# Nanobody against a nattectin-like lectin: what each mutation did at the interface

The surface covered by this nanobody is a mixed one. Loops of the target supply Arg15, Gly16 and Trp17, then the run from Phe29 to Arg33. Helices add Lys40, Tyr41, Met44, Phe45 and Arg68, and strands add Arg27 and Lys139. Positive charge therefore sits beside aromatic and greasy side chains. The target is a galactose-specific lectin nattectin-like protein from Epinephelini, and the sequence used may be only one domain of it.

Target sequence: MEEVCEHYPKRSCGRGWEQLDENRCMRIFWAKRNIVGAQKYCGMFGGTLVSLHNSAQMQRVTCLVWRRKFSDSKIWIGTALSDRERQYHNIDGTAVDYTNWYPGLRYSRSKACVESNYKVWGRWHNTDCSEVKHFVCTKALRP

Starting nanobody: QVQLQESGGGLVQAGGSLRLSCAASGNTDDIDVLGWYRQAPGKEREFVAAINYDGNTDYADSVKGRFTISRDNAKNTVYLQMNSLKPEDTAVYYCASDDERYWGQGTQVTVSS

Backbone model:
Amino acid sequence: MEEVCEHYPKRSCGRGWEQLDENRCMRIFWAKRNIVGAQKYCGMFGGTLVSLHNSAQMQRVTCLVWRRKFSDSKIWIGTALSDRERQYHNIDGTAVDYTNWYPGLRYSRSKACVESNYKVWGRWHNTDCSEVKHFVCTKALRP
Amino acid sequence: QVQLQESGGGLVQAGGSLRLSCAASGNTDDIDVLGWYRQAPGKEREFVAAINYDGNTDYADSVKGRFTISRDNAKNTVYLQMNSLKPEDTAVYYCASDDERYWGQGTQVTVSS
Repeated sequence: MEEVCEHYPKRSCGRGWEQLDENRCMRIFWAKRNIVGAQKYCGMFGGTLVSLHNSAQMQRVTCLVWRRKFSDSKIWIGTALSDRERQYHNIDGTAVDYTNWYPGLRYSRSKACVESNYKVWGRWHNTDCSEVKHFVCTKALRP
Repeated sequence: QVQLQESGGGLVQAGGSLRLSCAASGNTDDIDVLGWYRQAPGKEREFVAAINYDGNTDYADSVKGRFTISRDNAKNTVYLQMNSLKPEDTAVYYCASDDERYWGQGTQVTVSS
């Protein structure tokens, strides 16, 4: 991870936020919350749980988490299973045009929420939405 | 690093009010969110309220309408105004940076019936 993350250096957005891409800042939080609580917390900043649209964004988020050296590296991301449509959606309304599932994905209505860093850095897994874990918020870069 | 110091705790009768203060010192430039948590004996620490640098707030459902969080950025100080206190509000109240793992030592709030 250290060698990989040298290619994804921290770029400050001020007040403890880092740049994710040209349009978004990101931040990871120490407090663990279930998906509903995490989503509400991101809303305090006018933001949302992170949506990921390419491998570079995924790697920037992964390096953000790695640098914090938490004892549990699994995080909530802003992708979840739509019960009505039986397909994944991004909570921020953007299209799900990138995924990084750990092999063996099994659809389950009781495991509708998505964590990253499952067994392997950056790999996604569906899990119970009531679990508490760290999470990554995004907000607009310079409103 | 960052140091957080709480003050303003004490003993108060049910229905009364208290105002807690949390002064932040040290390298505070990276702090956006300051908040209050509380822990009653034998219970897990729980979220109470948080405020970001721009003044946006969040509250636990159990304190909405009774507690108000505010901050003075010039003094790096956050306040928790607690009104209509109930015995179940009895706890040690901690000031914390939710994203930086800094915690104060806590201040005791005791609400008698």

Residues are numbered sequentially along each chain, not by an antibody scheme. Every structure and every outcome here was computed; nobody has measured whether these designs bind.

In the starting model, CDR1 of the binder lay close to target Arg15. Thr28, Asp29 and Ile31 each reached it with a backbone hydrogen bond, and Asp32 rested against it while hydrogen bonding to Trp17. Val33 sat on Met44 and Phe45. From CDR2, Tyr53 covered Arg15, and from CDR3, Asp99 touched Phe29. Framework Arg71 was a possible weak point, because it placed a like charge near Arg15.

In each step below, mutations were made on the reference, meaning the best design so far.

## 1. Ala50Thr

This step changed Ala50, in CDR2, to threonine. The mutation was predicted to be harmful, and the reference stayed as it was. Ala50 had made only marginal contact with target Met44. The model found no reliable placement for the variant, so the new contacts of Thr50 are unknown. Threonine is larger and more polar than alanine, which may have suited a spot beside Met44 poorly.

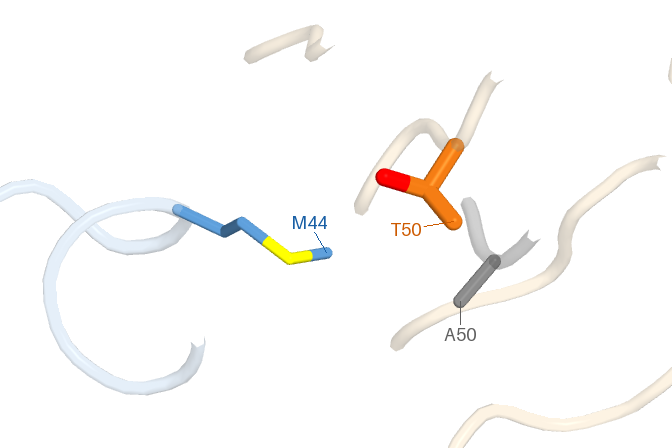
Ala50Thr near target Met44, with the old side chain in gray, the new one in orange and the target in blue. These views use one predicted model apiece and draw its polar contacts as dashes; the text goes by what most predictions agree on, which may be fewer bonds.

## 2. Val33Tyr and Asp99Tyr

Two tyrosines were introduced together, one in CDR1 and one in CDR3. The pair underperformed the reference in silico and was not kept. Val33 had been in contact with Met44 and Phe45, and Asp99 with Phe29. Neither tyrosine could be placed with confidence. Tyrosine is much bulkier than valine or aspartate, so crowding is a plausible cause, but the two effects cannot be separated.

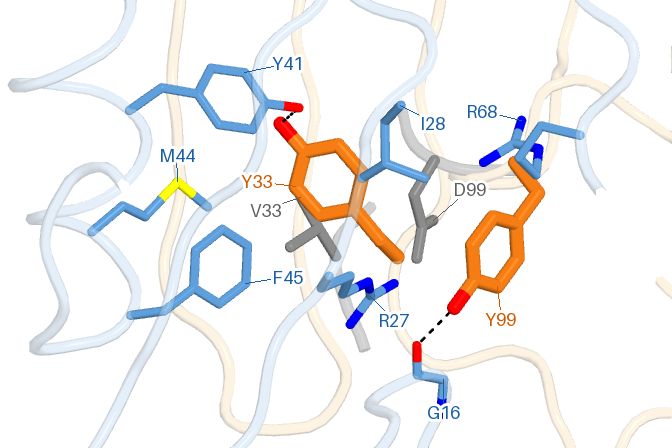
Val33Tyr and Asp99Tyr, with target residues including Tyr41, Met44 and Phe45.

## 3. Asp29Glu and Glu100Tyr

Here Asp29 in CDR1 became glutamate and Glu100 in CDR3 became tyrosine. By the model, the variant was less likely to bind than the reference, which was retained. Asp29 had used its backbone, not its side chain, to hydrogen bond with Arg15, while Glu100 had no stable partner on the target. The variant's pose was uncertain, and the old contacts do not show which mutation mattered.

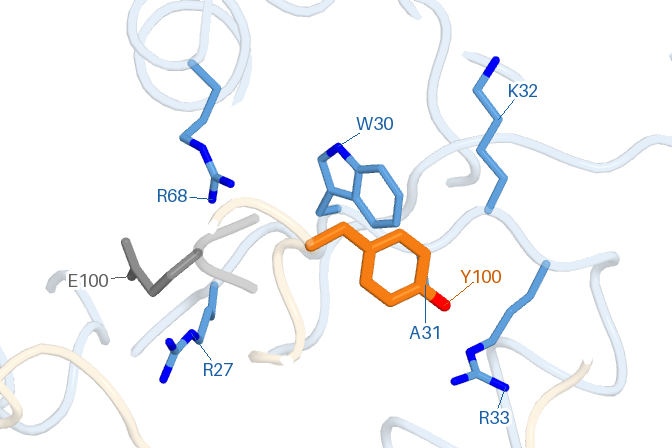
Glu100Tyr laid onto the earlier design's pose, near target residues including Trp30, Ala31 and Arg33.

## 4. Tyr53Met, Asp98Thr and Asp99Asn

This step combined one CDR2 mutation with two neighboring ones in CDR3. Together they were expected to hurt binding, and none was carried forward. Tyr53 had covered Arg15, Asp98 had grazed Phe29 and Tyr41, and Asp99 had touched Phe29. No trustworthy pose came back. The set removed an aromatic ring and two negative charges from a surface rich in arginine, which may have contributed, though no single mutation can be blamed.

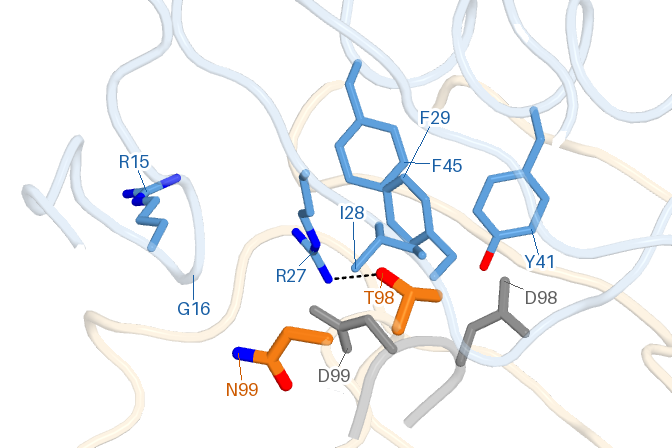
Asp98Thr and Asp99Asn, with target residues including Phe29 and Tyr41.

## 5. Asp32Glu and Asp99Gly

Asp32 in CDR1 was lengthened to glutamate, and Asp99 in CDR3 was cut back to glycine. The pair outperformed the reference in silico, so both mutations were carried forward. Glu32 kept the hydrogen bond to Trp17 and the contact with Phe45, although Asp32's contact with Arg15 was gone. Gly99 exchanged contact with Phe29 for backbone-to-backbone hydrogen bonds with Trp30 and Ala31.

Elsewhere, Val33 reached Tyr41, Tyr37 hydrogen bonded to Arg33, and Asp58 formed a salt bridge with Lys40, while Thr28 lost its backbone hydrogen bond to Arg15. The absence of a side chain at 99 may have let the loop come close, but the credit belongs to the pair.

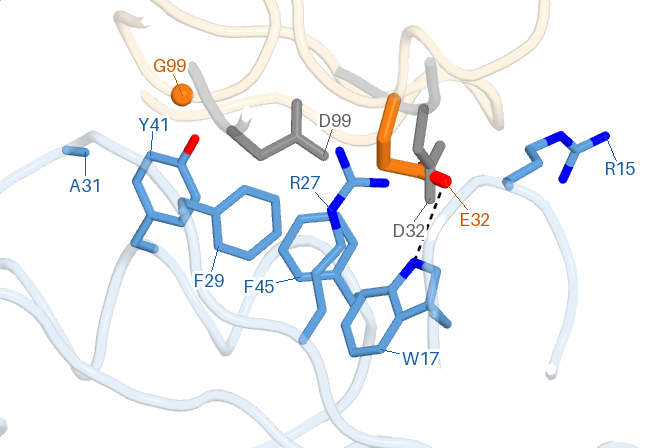
Asp32Glu and Asp99Gly, with target residues including Trp17, Ala31 and Phe45.

## 6. Tyr53Trp

A single mutation in CDR2 exchanged one aromatic residue for a larger one. It was predicted to be deleterious, and Tyr53 was retained. Trp53 still lay against Arg15, just as the tyrosine had. The only recorded loss was elsewhere, where Val33 no longer touched Tyr41. The bulkier ring may have shifted the fit slightly, but the contacts explain the result only in part.

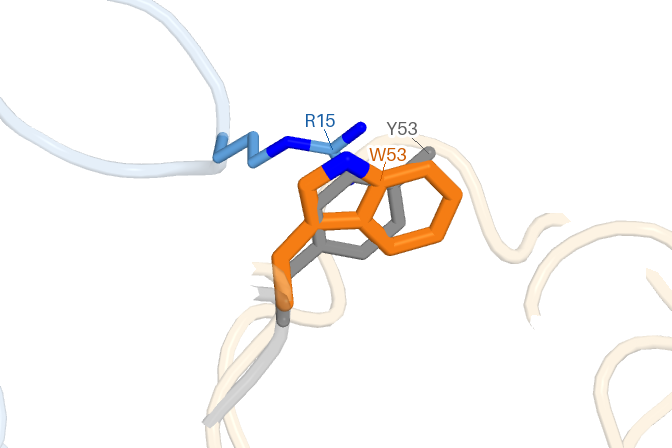
Tyr53Trp beside target Arg15.

## 7. Glu32Ala and Asp54Glu

Glu32 in CDR1 was shortened to alanine while Asp54 in CDR2 was lengthened to glutamate. The model judged this variant far less likely to bind, and the reference did not change. Glu32 had hydrogen bonded to Trp17 and touched Phe45; Asp54 had only brushed Arg15. The variant had no dependable pose. Alanine cannot supply a side-chain hydrogen bond or a charge, a likely part of the loss, though Asp54Glu was not tested separately.

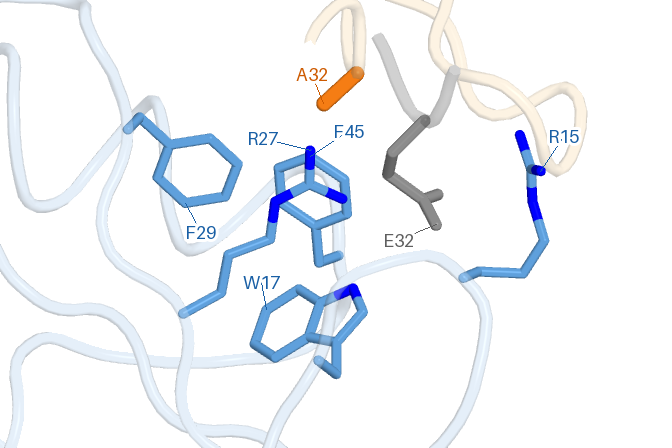
Glu32Ala, with target residues including Arg15, Trp17 and Phe45.

## 8. Gly99Leu

In CDR3, Gly99 alone was changed to leucine. The mutation was predicted to be strongly harmful, and glycine stayed in the reference. Gly99 had been joined to Trp30 and Ala31 by backbone-to-backbone hydrogen bonds. With leucine, the model could not settle on a pose. A bulky side chain probably had no room where the two backbones ran so close.

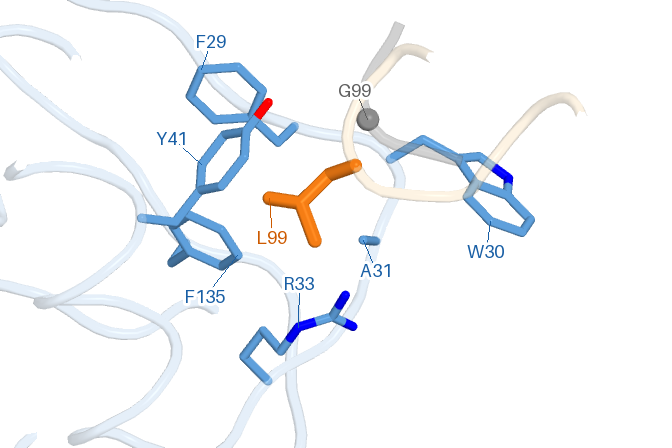
Gly99Leu, with target residues including Trp30 and Ala31.

## 9. Glu32Tyr

This step tested tyrosine in place of Glu32, with nothing else altered. It underperformed the reference in silico by a wide margin, and Glu32 was kept. The glutamate had bonded to Trp17 and rested on Phe45. Where Tyr32 would sit was not resolved. Tyrosine can form hydrogen bonds and is aromatic, so the loss of negative charge near Arg15 and Arg27 is a reasonable suspect, as is the added bulk.

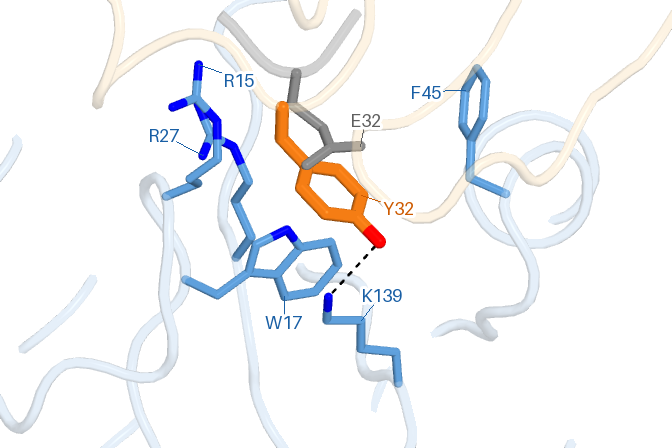
Glu32Tyr, with target residues including Arg15, Trp17 and Phe45.

## 10. Glu32Leu and Gly99Leu

Leucine was placed at both positions at once, in CDR1 and CDR3. The double mutation was expected to hurt badly, and it was discarded. It put at risk both the Glu32 hydrogen bond to Trp17 and the Gly99 backbone pairing with Trp30 and Ala31, and the resulting pose was unreliable. Since Gly99Leu had already done very poorly alone, this step says little about Leu32 itself.

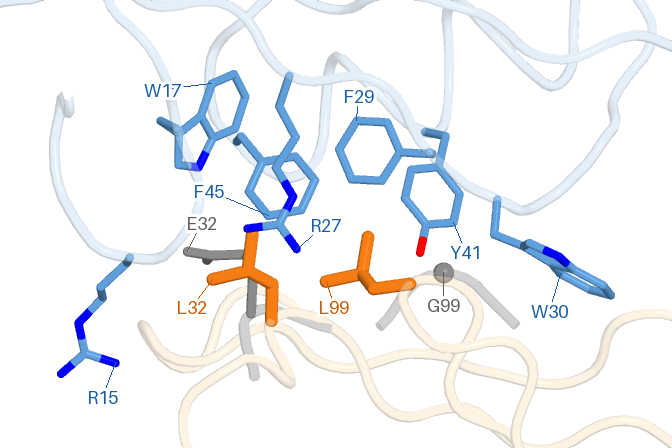
Gly99Leu and Glu32Leu, with target residues including Trp17, Trp30 and Phe45.

## 11. Asn56Tyr and Gly99Tyr

Tyrosine replaced Asn56 in CDR2 and Gly99 in CDR3. The combination was predicted to be highly deleterious, leaving the reference in place. The Asn56 side chain had hydrogen bonded to the backbone of Met44 and also touched that residue, while Gly99 had kept its backbone bonds to Trp30 and Ala31. The model gave no firm placement for either tyrosine. Size at position 99 is again a likely problem, but the share due to Asn56Tyr is unknown.

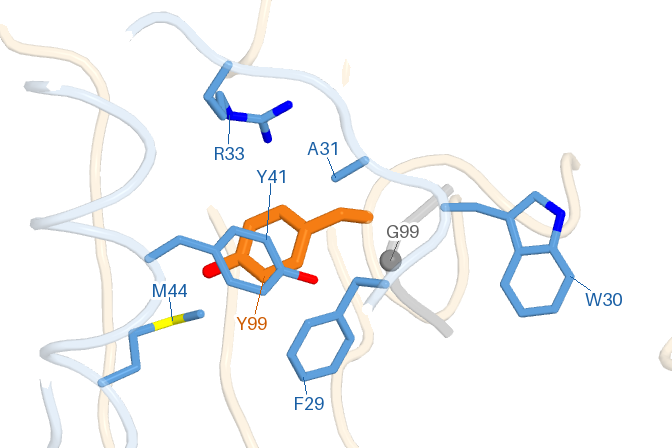
Gly99Tyr laid onto the earlier design's pose, near target residues including Trp30 and Ala31.

## 12. Asp98Gln and Glu100Asp

Two acidic CDR3 residues were altered: Asp98 lost its charge, and Glu100 became shorter. By the model, the result was much less likely to bind, and both original residues were kept. In the reference, Asp98 formed a salt bridge with Arg27, and Glu100 formed one with Arg33 while touching Ala31. The variant's contacts could not be read. Glutamine cannot form a salt bridge, and aspartate has a shorter reach than glutamate; either could have weakened the charge pairing.

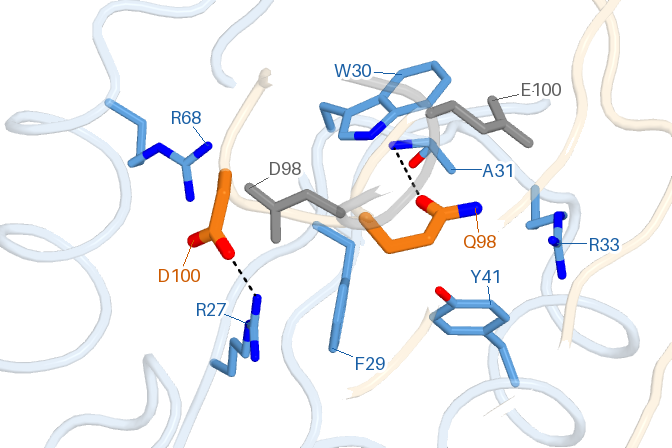
Asp98Gln and Glu100Asp, with target residues including Arg27, Ala31 and Arg33.

## 13. Val33Tyr and Tyr53Arg

Val33 in CDR1 was enlarged to tyrosine, and Tyr53 in CDR2 became arginine. This pair was predicted to be severely harmful and went no further. Val33 had nestled among Tyr41, Met44 and Phe45, while Tyr53 had covered Arg15. No confident arrangement emerged for the new side chains. Arginine would have faced a like charge at Arg15, a plausible source of repulsion, although Val33Tyr may have done harm too.

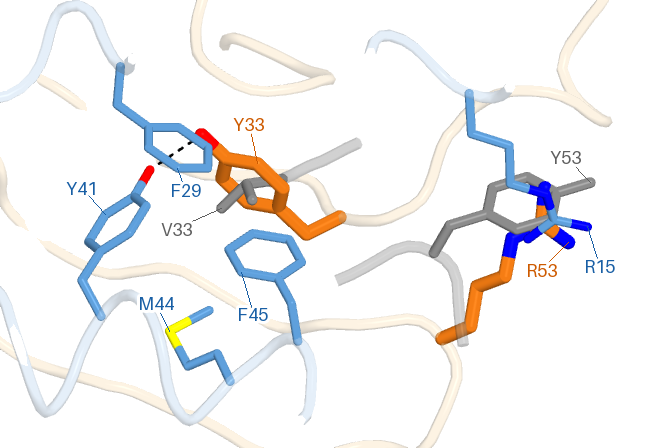
Val33Tyr and Tyr53Arg, with target residues including Arg15, Tyr41 and Met44.

## 14. Asn52Thr

A single CDR2 mutation turned Asn52 into threonine. It was predicted to be beneficial, and Thr52 entered the reference. The Asn52 side chain had hydrogen bonded to the backbone of Met44 and touched Phe45. Thr52 gave up that hydrogen bond but lay against both Met44 and Phe45. Val33 also lost contact with Tyr41 and Met44, and Asn56 with Met44. Threonine's methyl group may suit this greasy patch better, yet the contact changes alone do not account for the gain.

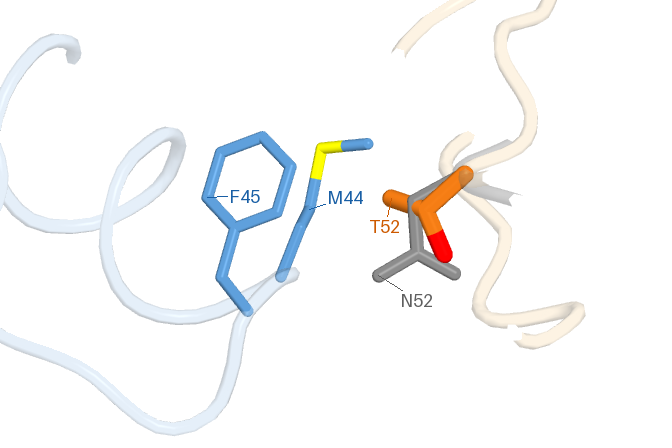
Asn52Thr beside target Met44 and Phe45.

## 15. Ile31Phe, Leu34Met and Asp58Leu

Three mutations were made together, two in CDR1 and one in CDR2. The trio was expected to help relative to the reference, and all three were carried forward. Ile31 had scarcely met Arg15, and Phe31 had no lasting target contact; position 34 had none before or after. Asp58 had touched Met44, whereas Leu58 lay against both Lys40 and Met44.

Nearby, Asp29 gained contacts with Arg15 and Gly16 and a backbone hydrogen bond to Arg27, while Asp30 lost its contact with Gly16 and its own backbone hydrogen bond to Arg27. Nonpolar leucine is a sensible neighbor for Met44, but the gain cannot be assigned to any one mutation.

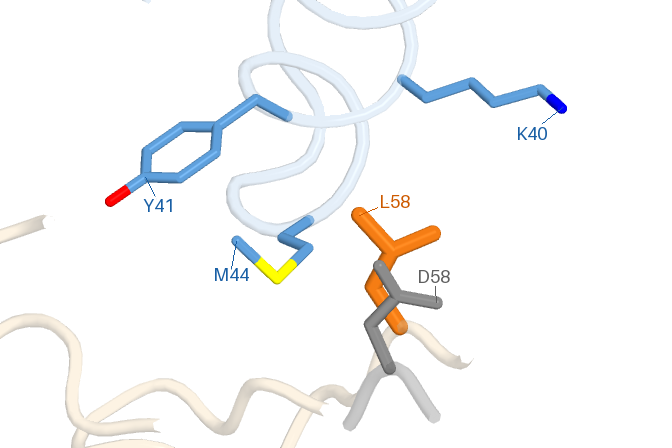
Asp58Leu, with target residues Lys40, Tyr41 and Met44.

## 16. Thr52Asp

This step replaced Thr52 with aspartate and left the rest untouched. The mutation was predicted to be very harmful, and threonine remained. Asp52 still touched Phe45 but lost Met44. Val33 gained Met44 while losing Phe29 and Tyr41, and Glu32 came away from Phe45. A negative charge is poorly matched to Met44 and Phe45, which probably explains part of the drop.

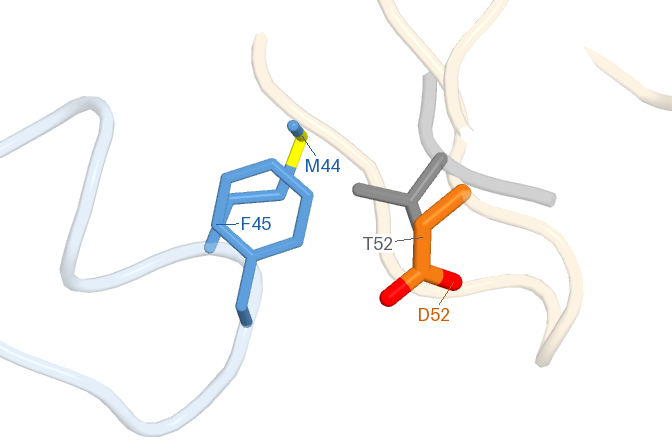
Thr52Asp beside target Met44 and Phe45.

## 17. Tyr53Trp, Asp98Ile and Gly99Pro

One CDR2 mutation was joined to two adjacent ones in CDR3. The set underperformed the reference by a large margin in silico, and none of it was kept. Tyr53 had covered Arg15, Asp98 had formed salt bridges with Arg27 and Arg68 while touching Trp30, and Gly99 had bonded backbone to backbone with Ala31. The variant's pose was not credible. Isoleucine has no charge to offer the arginines, and proline lacks a backbone N-H; either may have contributed.

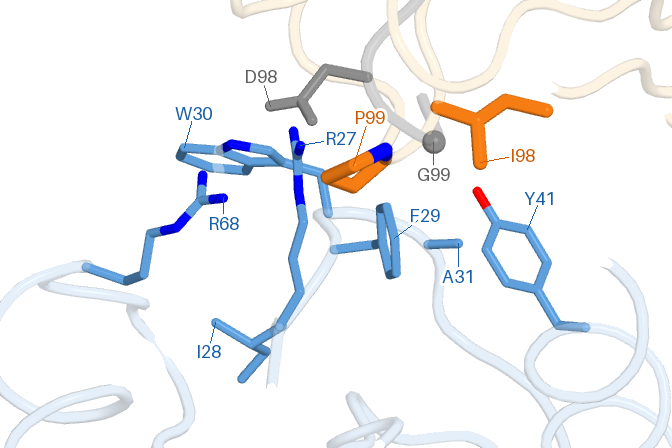
Asp98Ile and Gly99Pro laid onto the earlier design's pose, near target residues including Arg27, Trp30 and Arg68.

## The final design

The best design was the one reached at step 15, carrying Ile31Phe, Asp32Glu, Leu34Met, Asn52Thr, Asp58Leu and Asp99Gly. It was predicted to be a far better binder than the starting nanobody.

Final nanobody: QVQLQESGGGLVQAGGSLRLSCAASGNTDDFEVMGWYRQAPGKEREFVAAITYDGNTLYADSVKGRFTISRDNAKNTVYLQMNSLKPEDTAVYYCASDGERYWGQGTQVTVSS

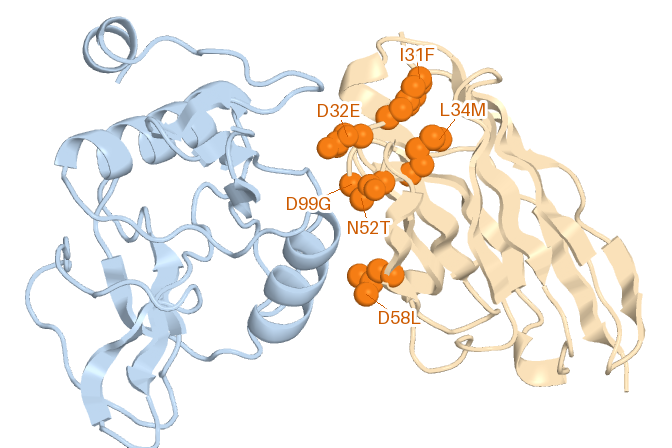
The whole final complex, with the target in pale blue, the binder in pale orange and the side chains that differ from the start as orange spheres.

## What this target wants from a binder

The predictions favored acidic binder residues facing the target's arginines. In the final model, Glu32 paired with Arg15 and bonded to Trp17, Asp54 also paired with Arg15, Asp98 paired with Arg27 and Arg68, and Glu100 paired with Arg33. Tyrosine at 32 did very poorly alone. The evidence at 54, 98 and 100 came only from combined mutations, so it is weaker.

At position 99, the predictions favored glycine, whose backbone bonded to that of Ala31. Leucine there was strongly disfavored on its own; tyrosine and proline failed only in combinations.

Around Met44 and Phe45, small or nonpolar side chains did best. Threonine was favored at 52 and aspartate strongly disfavored, each tested alone. Alanine was preferred to threonine at 50. Val33 is worth keeping, though tyrosine there was tried only alongside other mutations. Leu58 looked suitable, but it arrived with two companions. Asn56, which bonded to the Met44 backbone, also seems best left alone.

Tyr53 was the favored cover for Arg15: tryptophan was worse even by itself, and arginine, tried in a pair, would add like charge. Overall, the predictions advise against bulk at 99, charge at 52 and the loss of acid opposite the arginines.